# An antibody Fv against a pesticin immunity protein

The target was a pesticin immunity protein from Sphingosinithalassobacter, possibly just one domain of it.

Target sequence: MIAALLMLALPQDALLEETPLFDPAEVAQRLDVTSFPNSITPRREPEKSSFADYGFTQVTREGDAVALQPENGRWVFRIRLLGATGDTLRICVLDRALDGGTYFTVAPIEIAEDDDGIFRATGREITSQECR

Starting Fv: VH: QVQLQQSDAELVKPGASVKISCKASGYRRISHYIHWVKQKPEQGLEWIGYIYTQSGTTKYNEKFKGKATLTADKSSSTAYMQLNSLTSEDSAVYFCKMQRKRYWGQGTTLTVSS VL: DIVMTQSQKFMSTSLGNRVSVTCKASQNIGLMLAWFQQKPGQSPKTLIYSADLRASGVPDRFTGSGSGTDFTLTINNVQSEDLAEYFCQQEGDVPITFGGGTKLEIK

A model of the two together, with the target as the first chain:
């Protein structure tokens, strides 16, 4: 590879042309939503871990984020990638009541992928200017 | 640039075993899932299973348990698929595919013939 | 198992036209769908991943759409090199499953 890394970074356009290693849809749909504090965690059930398991089956792309909603549309999670470092990934999680509720949180979390392709929070606290 | 290079075509006798390789090369040193897919002429695609190369953890399509064995050598970034007790039904093109980036290997044709 | 259905096995079109290849999942898979192109004697080439994201080097005349159970690959301004078979693949659950394919002919 990597004469460009020794001399100069690859041009921004060349890097943007590669398929990203992760995308927010894959991350969001393989996230264990019980692994970090959120609106679902107080209601966690055995053997349910994904957004889909908890009824968040309506998945749409919204810009650089993915939105997950139940069929009744009364709630939304938005998942956006903040970056990757080695074997961990940072995401921004928006968790919001719709239709009259006032619940609203936005927080960055650090996650890691296990051998079954499931992402779980690492438990390390992180901050991000791009997530709030 | 990421590339998946598979081993050459194989001509083997019924009852034998074969081991097909899939080497990942390019920019990546990150652990990844390598999937294996079977394609027979004029037929669809069948997923055989995957291996997570860092740990050796595997998942198999139930149809291929006992037929296929997936292994990996993480120091060389190479995944392997062994097919046992070969019959003519195993004649096909076999692909490896990277889960991340969705690159496909070039395919390995297996011909099982007496 | 999630069954992926491509209801049209063959499609015929003319250069410059728009064609749409459809794929239906037997259960909700969100955005977890890929499209790939395969020409005779060649390995598959991924066109679209995560329902609507183009893979590197894929012309923008290829677009993907849909979520849940109904997905579409649209080819605008069809070119002669688009003569191929097109498959969808769900990526949401094991076993990974594929559509039966749609062969595009250019008359």
């Amino acid at each position: 590879m990597i004469a460009a890394l020794l001399m100069l970074a690859l041009p921004q356009d060349a890097l943007l042309e590669e398929t990203p290693l992760f995308d927010p849809a894959e991350v969001a749909q393989r996230l264990d939503v019980t692994s970090f504090p959120n609106s679902i965690t107080p209601r966690r059930e055995p053997e349910k871990s994904s957004f889909a398991d908890y009824g968040f089956t309506q998945v749409t792309r919204e810009g650089d984020a993915v939105a997950l909603q139940p069929e009744n549309g009364r709630w939304v999670f938005r998942i956006r990638l903040l970056g990757a470092t080695g074997d961990t990934l940072r995401i921004c999680v928006l968790d919001r009541a719709l239709d009259g509720g006032t619940y609203f949180t936005v927080a960055p979390i650090e996650i890691a992928e296990d051998d079954d392709g499931i992402f779980r929070a690492t438990g390390r606290e992180i901050t991000s200017q791009e997530c709030r | 640039q990421v590339q998946l290079q598979q081993s050459d075509a194989e001509l083997v006798k019924p009852g034998a075993s074969v081991k097909i390789s899939c080497k990942a090369s390019g920019y990546r040193r990150i652990s990844h899932y390598i999937h294996w897919v079977k394609q027979k002429p004029e037929q669809g695609l069948e997923w055989i299973g995957y291996i997570y190369t860092q740990s050796g953890t595997t998942k198999y399509n139930e149809k291929f348990k006992g037929k296929a064995t997936l292994t990996a050598d993480k120091s060389s970034s190479t995944a392997y698929m062994q097919l046992n007790s070969l019959t003519s039904e195993d004649s096909a093109v076999y692909f490896c595919k990277m889960q991340r980036k969705r690159y496909w290997g070039q395919g390995t044709t297996l011909t099982v013939s007496s | 198992d999630i069954v992926m259905t491509q209801s049209q096995k063959f499609m015929s079109t003319s250069l410059g036209n728009r064609v749409s290849v459809t794929c239906k999942a037997s259960q909700n898979i969100g955005l977890m769908l890929a499209w790939f192109q395969q020409k005779p004697g060649q390995s598959p080439k991924t066109l679209i991943y995560s329902a609507d994201l183009r893979a590197s080097g894929v012309p923008d005349r290829f677009t993907g759409s849909g979520s849940g159970t109904d997905f579409t690959l649209t080819i605008n301004n069809v070119q002669s090199e688009d003569l191929a078979e097109y498959f969808c693949q769900q990526e949401g659950d094991v076993p990974i499953t594929f559509g039966g394919g749609t062969k595009l002919e250019i008359k």

The site was largely acidic, taking in the stretch from Glu17 to Arg30, a strand from Thr57 to Arg61, and a turn from Glu113 to Gly117. Numbering runs sequentially along each chain. Binder residues are labelled heavy or light, and unlabelled residues belong to the target.

All structures and outcomes here were computed, and none was checked by experiment. Each mutant was compared with the parent sequence, meaning the best design up to that point.

## Around the target's Asp23 to Arg30

The first mutant changed heavy arginine 28 to lysine and heavy arginine 100 to methionine. Heavy Arg28 had no lasting contact, whereas heavy Arg100 lay against Leu21 and Phe22 and formed salt bridges with Glu26 and Glu113. The modelled interaction became much weaker, with no reliable placement of the Fv. Methionine cannot pair with carboxylates, so the lost charge was the likelier cause, though it was not tested alone.

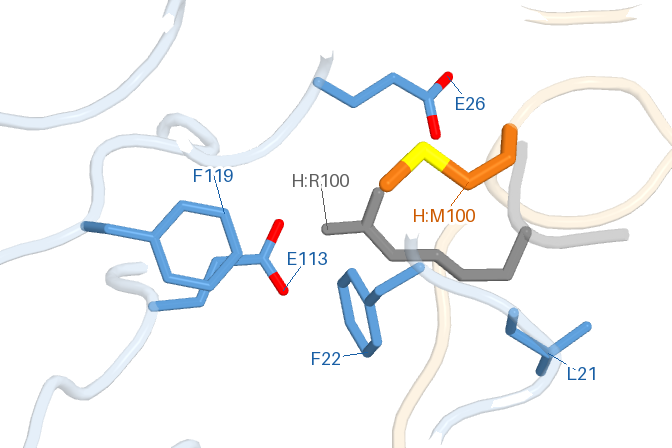
Heavy arginine 100 to methionine near Leu21, Phe22, Glu26 and Glu113, with the old side chain gray, the new one orange and target residues blue. Throughout, dashed lines are the polar contacts of just the one model drawn; the text follows the consensus of the predictions, so the two can differ.

Next came heavy threonine 57 to tyrosine with light serine 50 to lysine. The threonine had hydrogen-bonded to Asp115, and the serine to Asp23 and, through its backbone, Arg61. This pair weakened the modelled interaction sharply and left the pose uncertain. Either larger side chain could have disrupted a short polar contact.

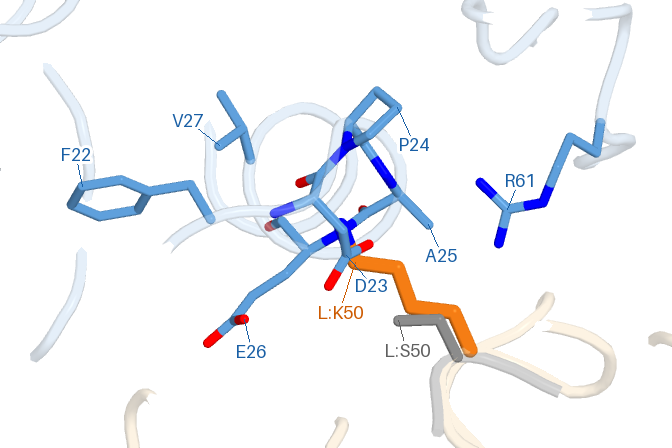
Light serine 50 to lysine near Asp23, Glu26 and Arg61, with the mutant laid onto the earlier design's pose.

Heavy arginine 28 to threonine was combined with light glycine 92 to leucine. The arginine had no stable partner, and the glycine only grazed Arg30. The modelled interaction grew stronger, and this mutant became the parent sequence. Heavy Thr28 still made no persistent contact, while the backbone of light Leu92 hydrogen-bonded to Arg30. Leucine may have steadied the loop, but either replacement could have supplied the gain.

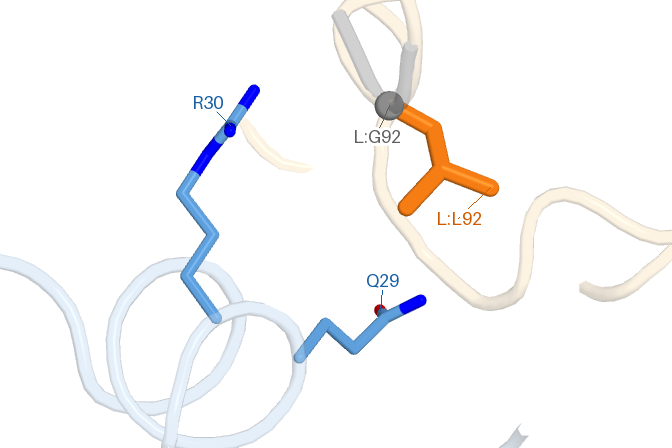
Light glycine 92 to leucine beside Gln29 and Arg30.

Heavy arginine 102 to glutamate was paired with light leucine 31 to tryptophan. The arginine had formed salt bridges with Asp23 and Glu26, and the leucine had nestled among Ala25, Val59, Arg61 and Val66, its backbone bonded to Gln29. A far weaker modelled interaction resulted, without a trustworthy pose. Charge repulsion and an oversized ring were both plausible causes.

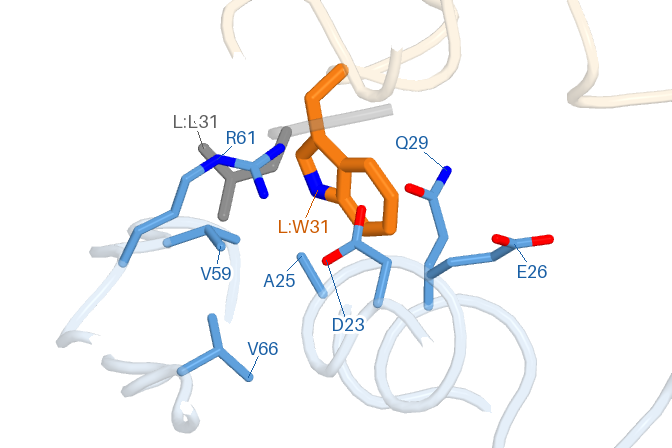
Light leucine 31 to tryptophan among Ala25, Gln29, Val59, Arg61 and Val66.

## The light-chain surface and nearby heavy loops

Another mutant carried light asparagine 28 to aspartate and light serine 56 to proline. The asparagine had hydrogen-bonded to the Thr57 backbone, while the serine touched Glu18 and bonded to Thr19 through its own backbone. The modelled interaction was much weaker. Light Asp28 hardly reached Thr57, light Pro56 merely rested against Glu17, Glu18 and Thr19, and light Ser67 lost its bond to Val59. Both replacements removed hydrogen-bond donors, which probably mattered.

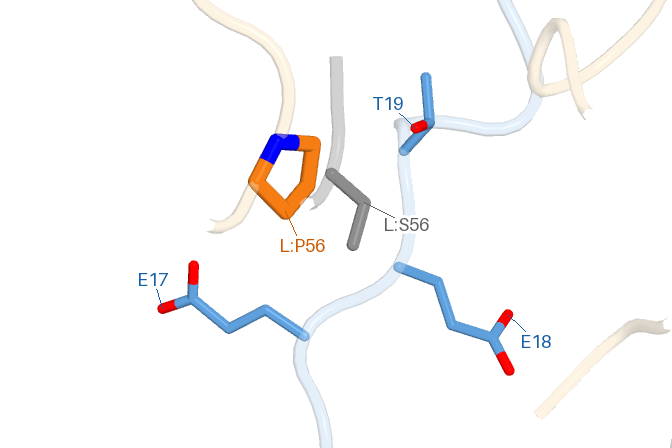
Light serine 56 to proline beside Glu17, Glu18 and Thr19.

Light tyrosine 49 to valine altered a framework residue that had lain against Thr19 and Asp23. On its own, it made the modelled interaction far weaker. Valine kept no lasting contact, and heavy Lys101, light Leu31 and light Ser56 each lost an interaction too. The ring apparently filled space and supported the surrounding interface.

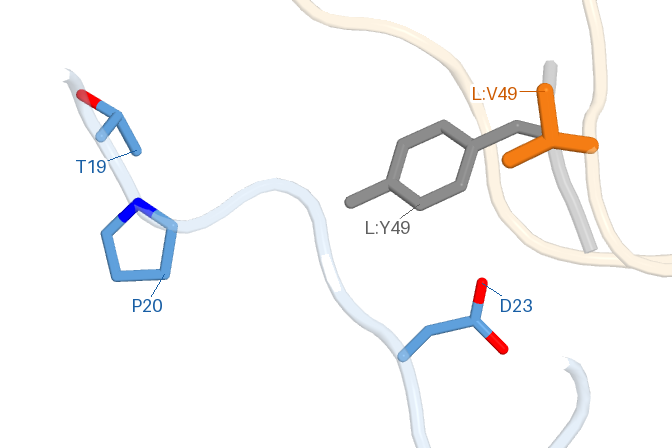
Light tyrosine 49 to valine near Thr19, Pro20 and Asp23.

Light glycine 30 to leucine came with light leucine 53 to tyrosine. The glycine had brushed Gln29 and Val59, and the leucine had leaned on Arg61. Here the modelled interaction weakened greatly. Light Leu30 reached Gln29 and Thr57, but light Tyr53 only skimmed the surface. Hydrogen bonds from light Asn28 to Thr57 and light Ile29 to Gln29 vanished, suggesting that CDR-L1 had shifted.

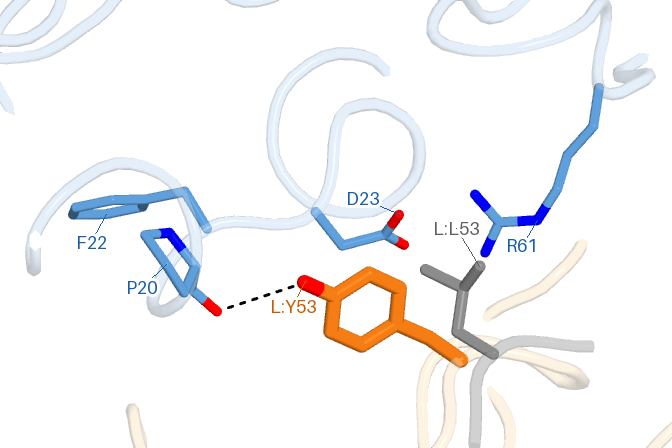
Light leucine 53 to tyrosine near Pro20, Asp23 and Arg61.

Light serine 50 to lysine was tried again, now with heavy tyrosine 27 to arginine. The serine had bonded to Asp23 and Arg61, while the tyrosine scarcely met Leu21. The modelled interaction came out far weaker, with no dependable pose. As the shared replacement in two such mutants, the lysine was suspect, perhaps for its length or its charge beside Arg61.

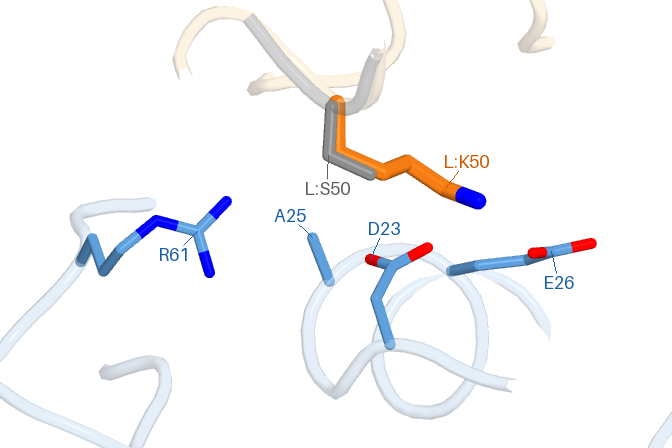
Light serine 50 to lysine near Asp23 and Arg61, with the mutant superimposed on the earlier design's pose.

Heavy glutamine 99 to glutamate accompanied light glycine 30 to serine. Both original residues had been marginal contacts, the glutamine with Glu26 and the glycine with Gln29 and Val59. These small changes left the modelled interaction much weaker and the placement unresolved. Glutamate may have repelled Glu26, or the light loop may have needed glycine's backbone freedom.

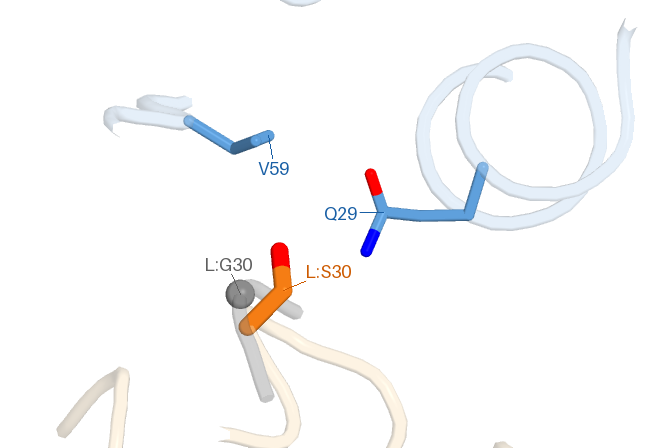
Light glycine 30 to serine beside Gln29 and Val59.

## The heavy loops, the acidic turn and the light-chain flank

In CDR-H1, heavy arginine 29 to lysine was joined by heavy isoleucine 30 to phenylalanine. The arginine had bonded to the Gly86 backbone and paired with Asp87, while the isoleucine just reached Leu21. The modelled interaction was essentially unchanged, so the parent sequence stayed. Heavy Lys29 lost those bonds, but heavy Phe30 spread across Leu21, Phe22, Ala84, Gly86 and Asp87. New packing may have offset the polar losses.

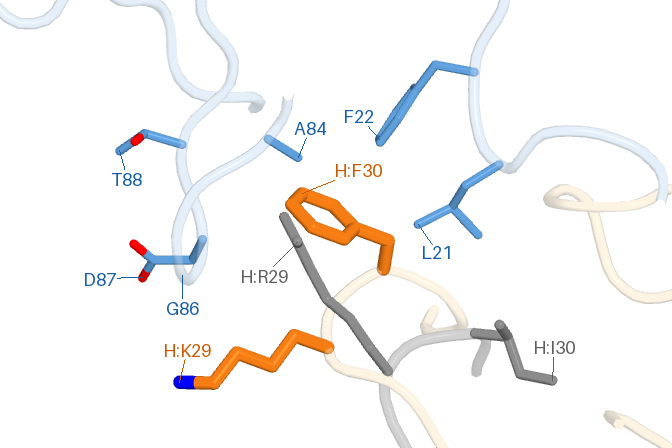
Heavy arginine 29 to lysine and isoleucine 30 to phenylalanine near Leu21, Phe22, Gly86 and Asp87, with the old binder laid onto the new pose.

The following mutant had heavy arginine 29 to tyrosine and heavy tyrosine 52 to arginine. The arginine had engaged Gly86 and Asp87, and the tyrosine had rested on Asp115. The modelled interaction strengthened, and both replacements entered the parent sequence. Heavy Tyr29 settled against Leu21 and Phe22, while heavy Arg52 added a salt bridge to Asp115. An aromatic ring on a hydrophobic patch and a cation at the acidic turn could each have helped.

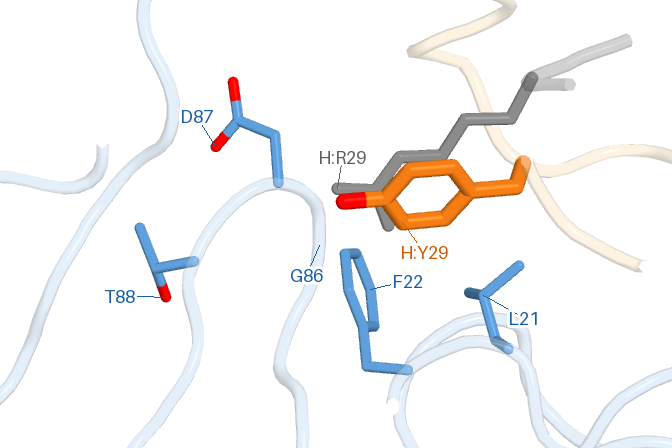
Heavy arginine 29 to tyrosine near Leu21, Phe22, Gly86 and Asp87.

Heavy tyrosine 33 to glutamate was tested with light leucine 53 to lysine. The tyrosine had hydrogen-bonded to Glu113 and the Asp114 backbone, and the leucine had touched Asp23 and Arg61. Little changed in the modelled interaction, and neither was kept. Heavy Glu33 had no steady partner, and light Lys53 lay against Arg61 despite their like charges. Heavy Arg52 moved its salt bridge from Asp115 to Glu113, possibly compensating.

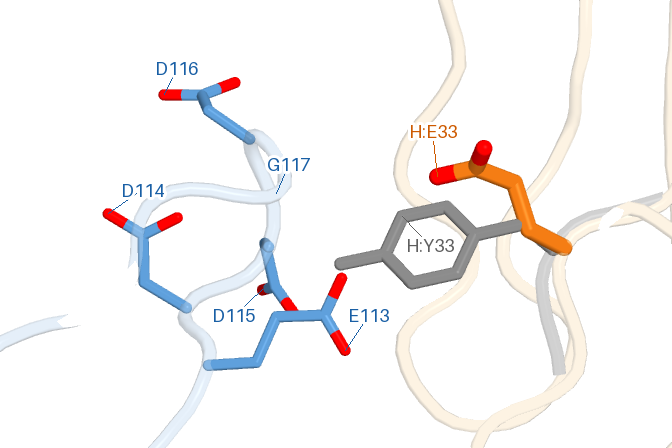
Heavy tyrosine 33 to glutamate at the turn from Glu113 to Gly117.

Heavy threonine 28 to arginine restored a starting residue, alongside light methionine 32 to phenylalanine. The threonine had faintly touched Pro11, and the methionine had packed against Glu26 and Gln29. The modelled interaction turned much weaker. Heavy Arg28 found no partner. Light Phe32 added contact with Arg30, but light Ile29 lost its bond to Gln29 and light Tyr49 lost Asp23. The rigid ring may have wedged the surfaces apart, although the arginine could have contributed.

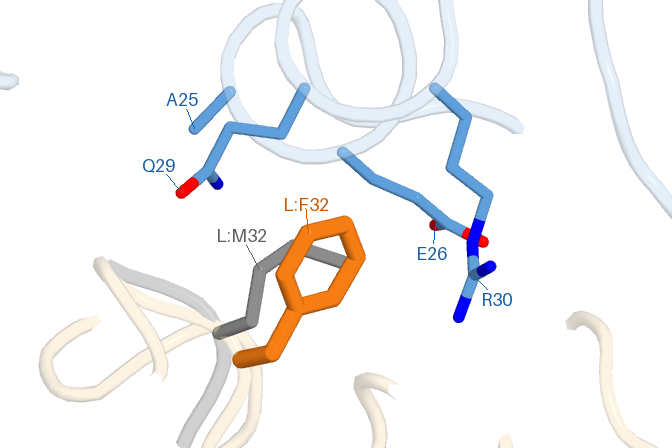
Light methionine 32 to phenylalanine beside Ala25, Glu26, Gln29 and Arg30.

In CDR-H2, heavy tyrosine 50 to phenylalanine went with heavy arginine 52 to tyrosine. The original tyrosine had grazed Asp115 and Asp116, and the arginine had formed a salt bridge with Asp115. This gave a weaker modelled interaction. Heavy Phe50 remained peripheral, heavy Tyr52 offered only packing, and heavy Tyr33 lost its bond to Glu113. That fitted a preference for positive charge here, without excluding a role for the lost heavy Tyr50 hydroxyl.

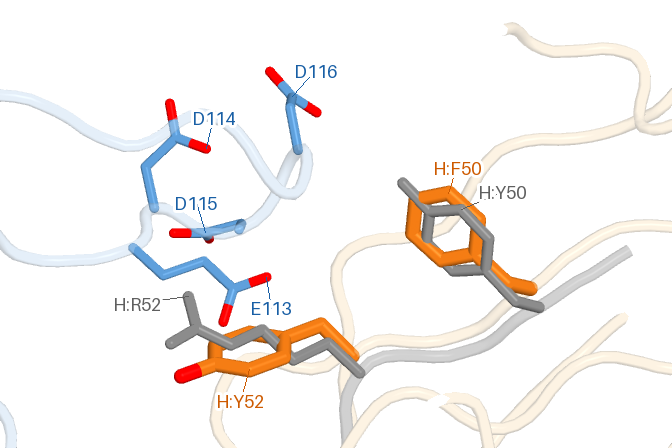
Heavy tyrosine 50 to phenylalanine and arginine 52 to tyrosine near Glu113, Asp115 and Asp116.

## CDR-H3 and the first loop of each chain

Heavy lysine 101 to valine and heavy arginine 102 to asparagine removed neighbouring charges. The lysine had touched Leu21 and bonded to the Thr19 backbone, and the arginine had paired with Asp23 and Glu26. The modelled interaction held about level, and the parent sequence was retained. Neither new residue made lasting contact, though heavy Gln99 gained a hydrogen bond to Glu26. The contacts did not fully explain this tolerance, but it suggested that the earlier glutamate and tryptophan mutant suffered from more than lost salt bridges.

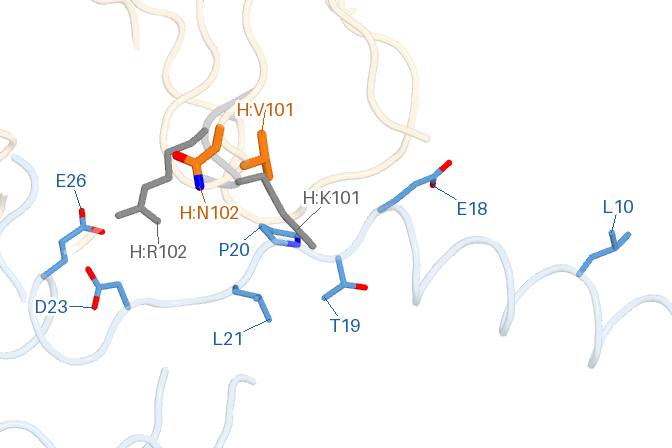
Heavy lysine 101 to valine and arginine 102 to asparagine near Thr19, Leu21, Asp23 and Glu26.

Heavy tyrosine 33 to phenylalanine removed only the hydroxyl of a residue that had hydrogen-bonded to Glu113 and the Asp114 backbone. The modelled interaction got stronger, and the replacement was carried forward. Heavy Phe33 packed against Glu113, Asp115 and Gly117. Together with the tolerated glutamate, this implied that the old hydrogen bonds were worth little. Without them, the ring may have settled more comfortably on the turn.

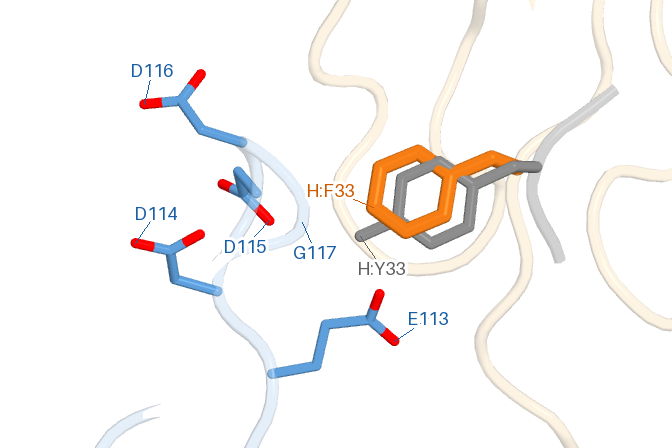
Heavy tyrosine 33 to phenylalanine beside Glu113, Asp115 and Gly117.

Light glycine 30 to arginine put a long side chain where glycine had only brushed Gln29 and Val59. The modelled interaction became far weaker. Light Arg30 hydrogen-bonded to Gln29 and reached Ala52, but light Asn28 and light Ile29 again lost their hydrogen bonds, and heavy Lys101 lost its salt bridge to Glu18. Since the leucine and serine mutants had also suffered, the loop probably needed a conformation or close approach that glycine allowed.

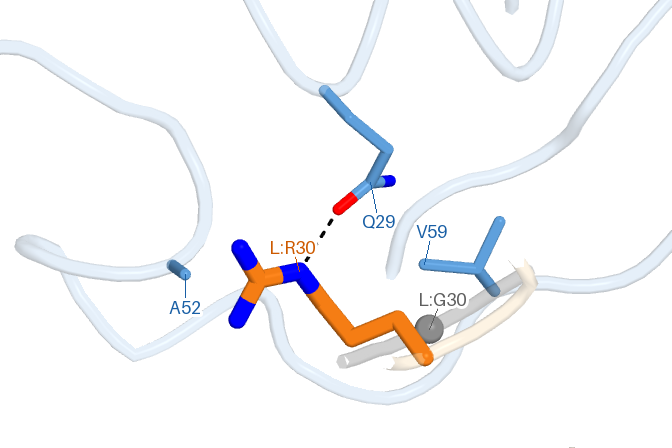
Light glycine 30 to arginine near Gln29, Ala52 and Val59.

## The whole interface

The best design carried heavy Thr28, Tyr29, Phe33 and Arg52, plus light Leu92. Its modelled interaction was far stronger than that of the starting Fv, and its interface was confidently predicted.

Final Fv: VH: QVQLQQSDAELVKPGASVKISCKASGYTYISHFIHWVKQKPEQGLEWIGYIRTQSGTTKYNEKFKGKATLTADKSSSTAYMQLNSLTSEDSAVYFCKMQRKRYWGQGTTLTVSS VL: DIVMTQSQKFMSTSLGNRVSVTCKASQNIGLMLAWFQQKPGQSPKTLIYSADLRASGVPDRFTGSGSGTDFTLTINNVQSEDLAEYFCQQELDVPITFGGGTKLEIK

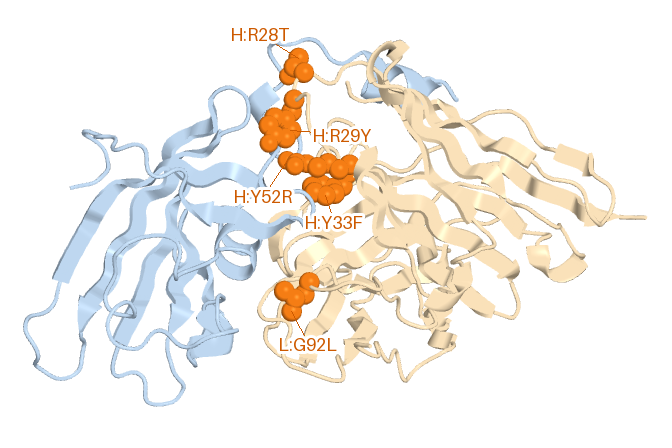
The final complex, with the target pale blue, the binder pale orange and side chains that differ from the start as orange spheres.

On the heavy chain, the predictions favored well-placed positive charge: heavy Arg100 between Glu26 and Glu113, and heavy Arg52 at Asp115. They also favored aromatic packing, with heavy Tyr29 on Leu21 and heavy Phe33 on the acidic turn. The charges of heavy Lys101 and Arg102 appeared dispensable.

On the light chain, they favored the ring of light Tyr49, no side chain at light position 30, and modest hydrophobic residues at light positions 31, 32 and 92. Light Asn28, Ser50 and Ser56 supplied hydrogen bonds that seemed worth preserving. Only heavy Phe33, light Tyr49 and light Gly30 were supported by single replacements, so the other preferences were less certain.

The predictions argued against extra bulk in CDR-L1, lysine at light position 50, and new acids near Glu26. Added contacts tended not to pay when they cost the light chain its backbone hydrogen bonds.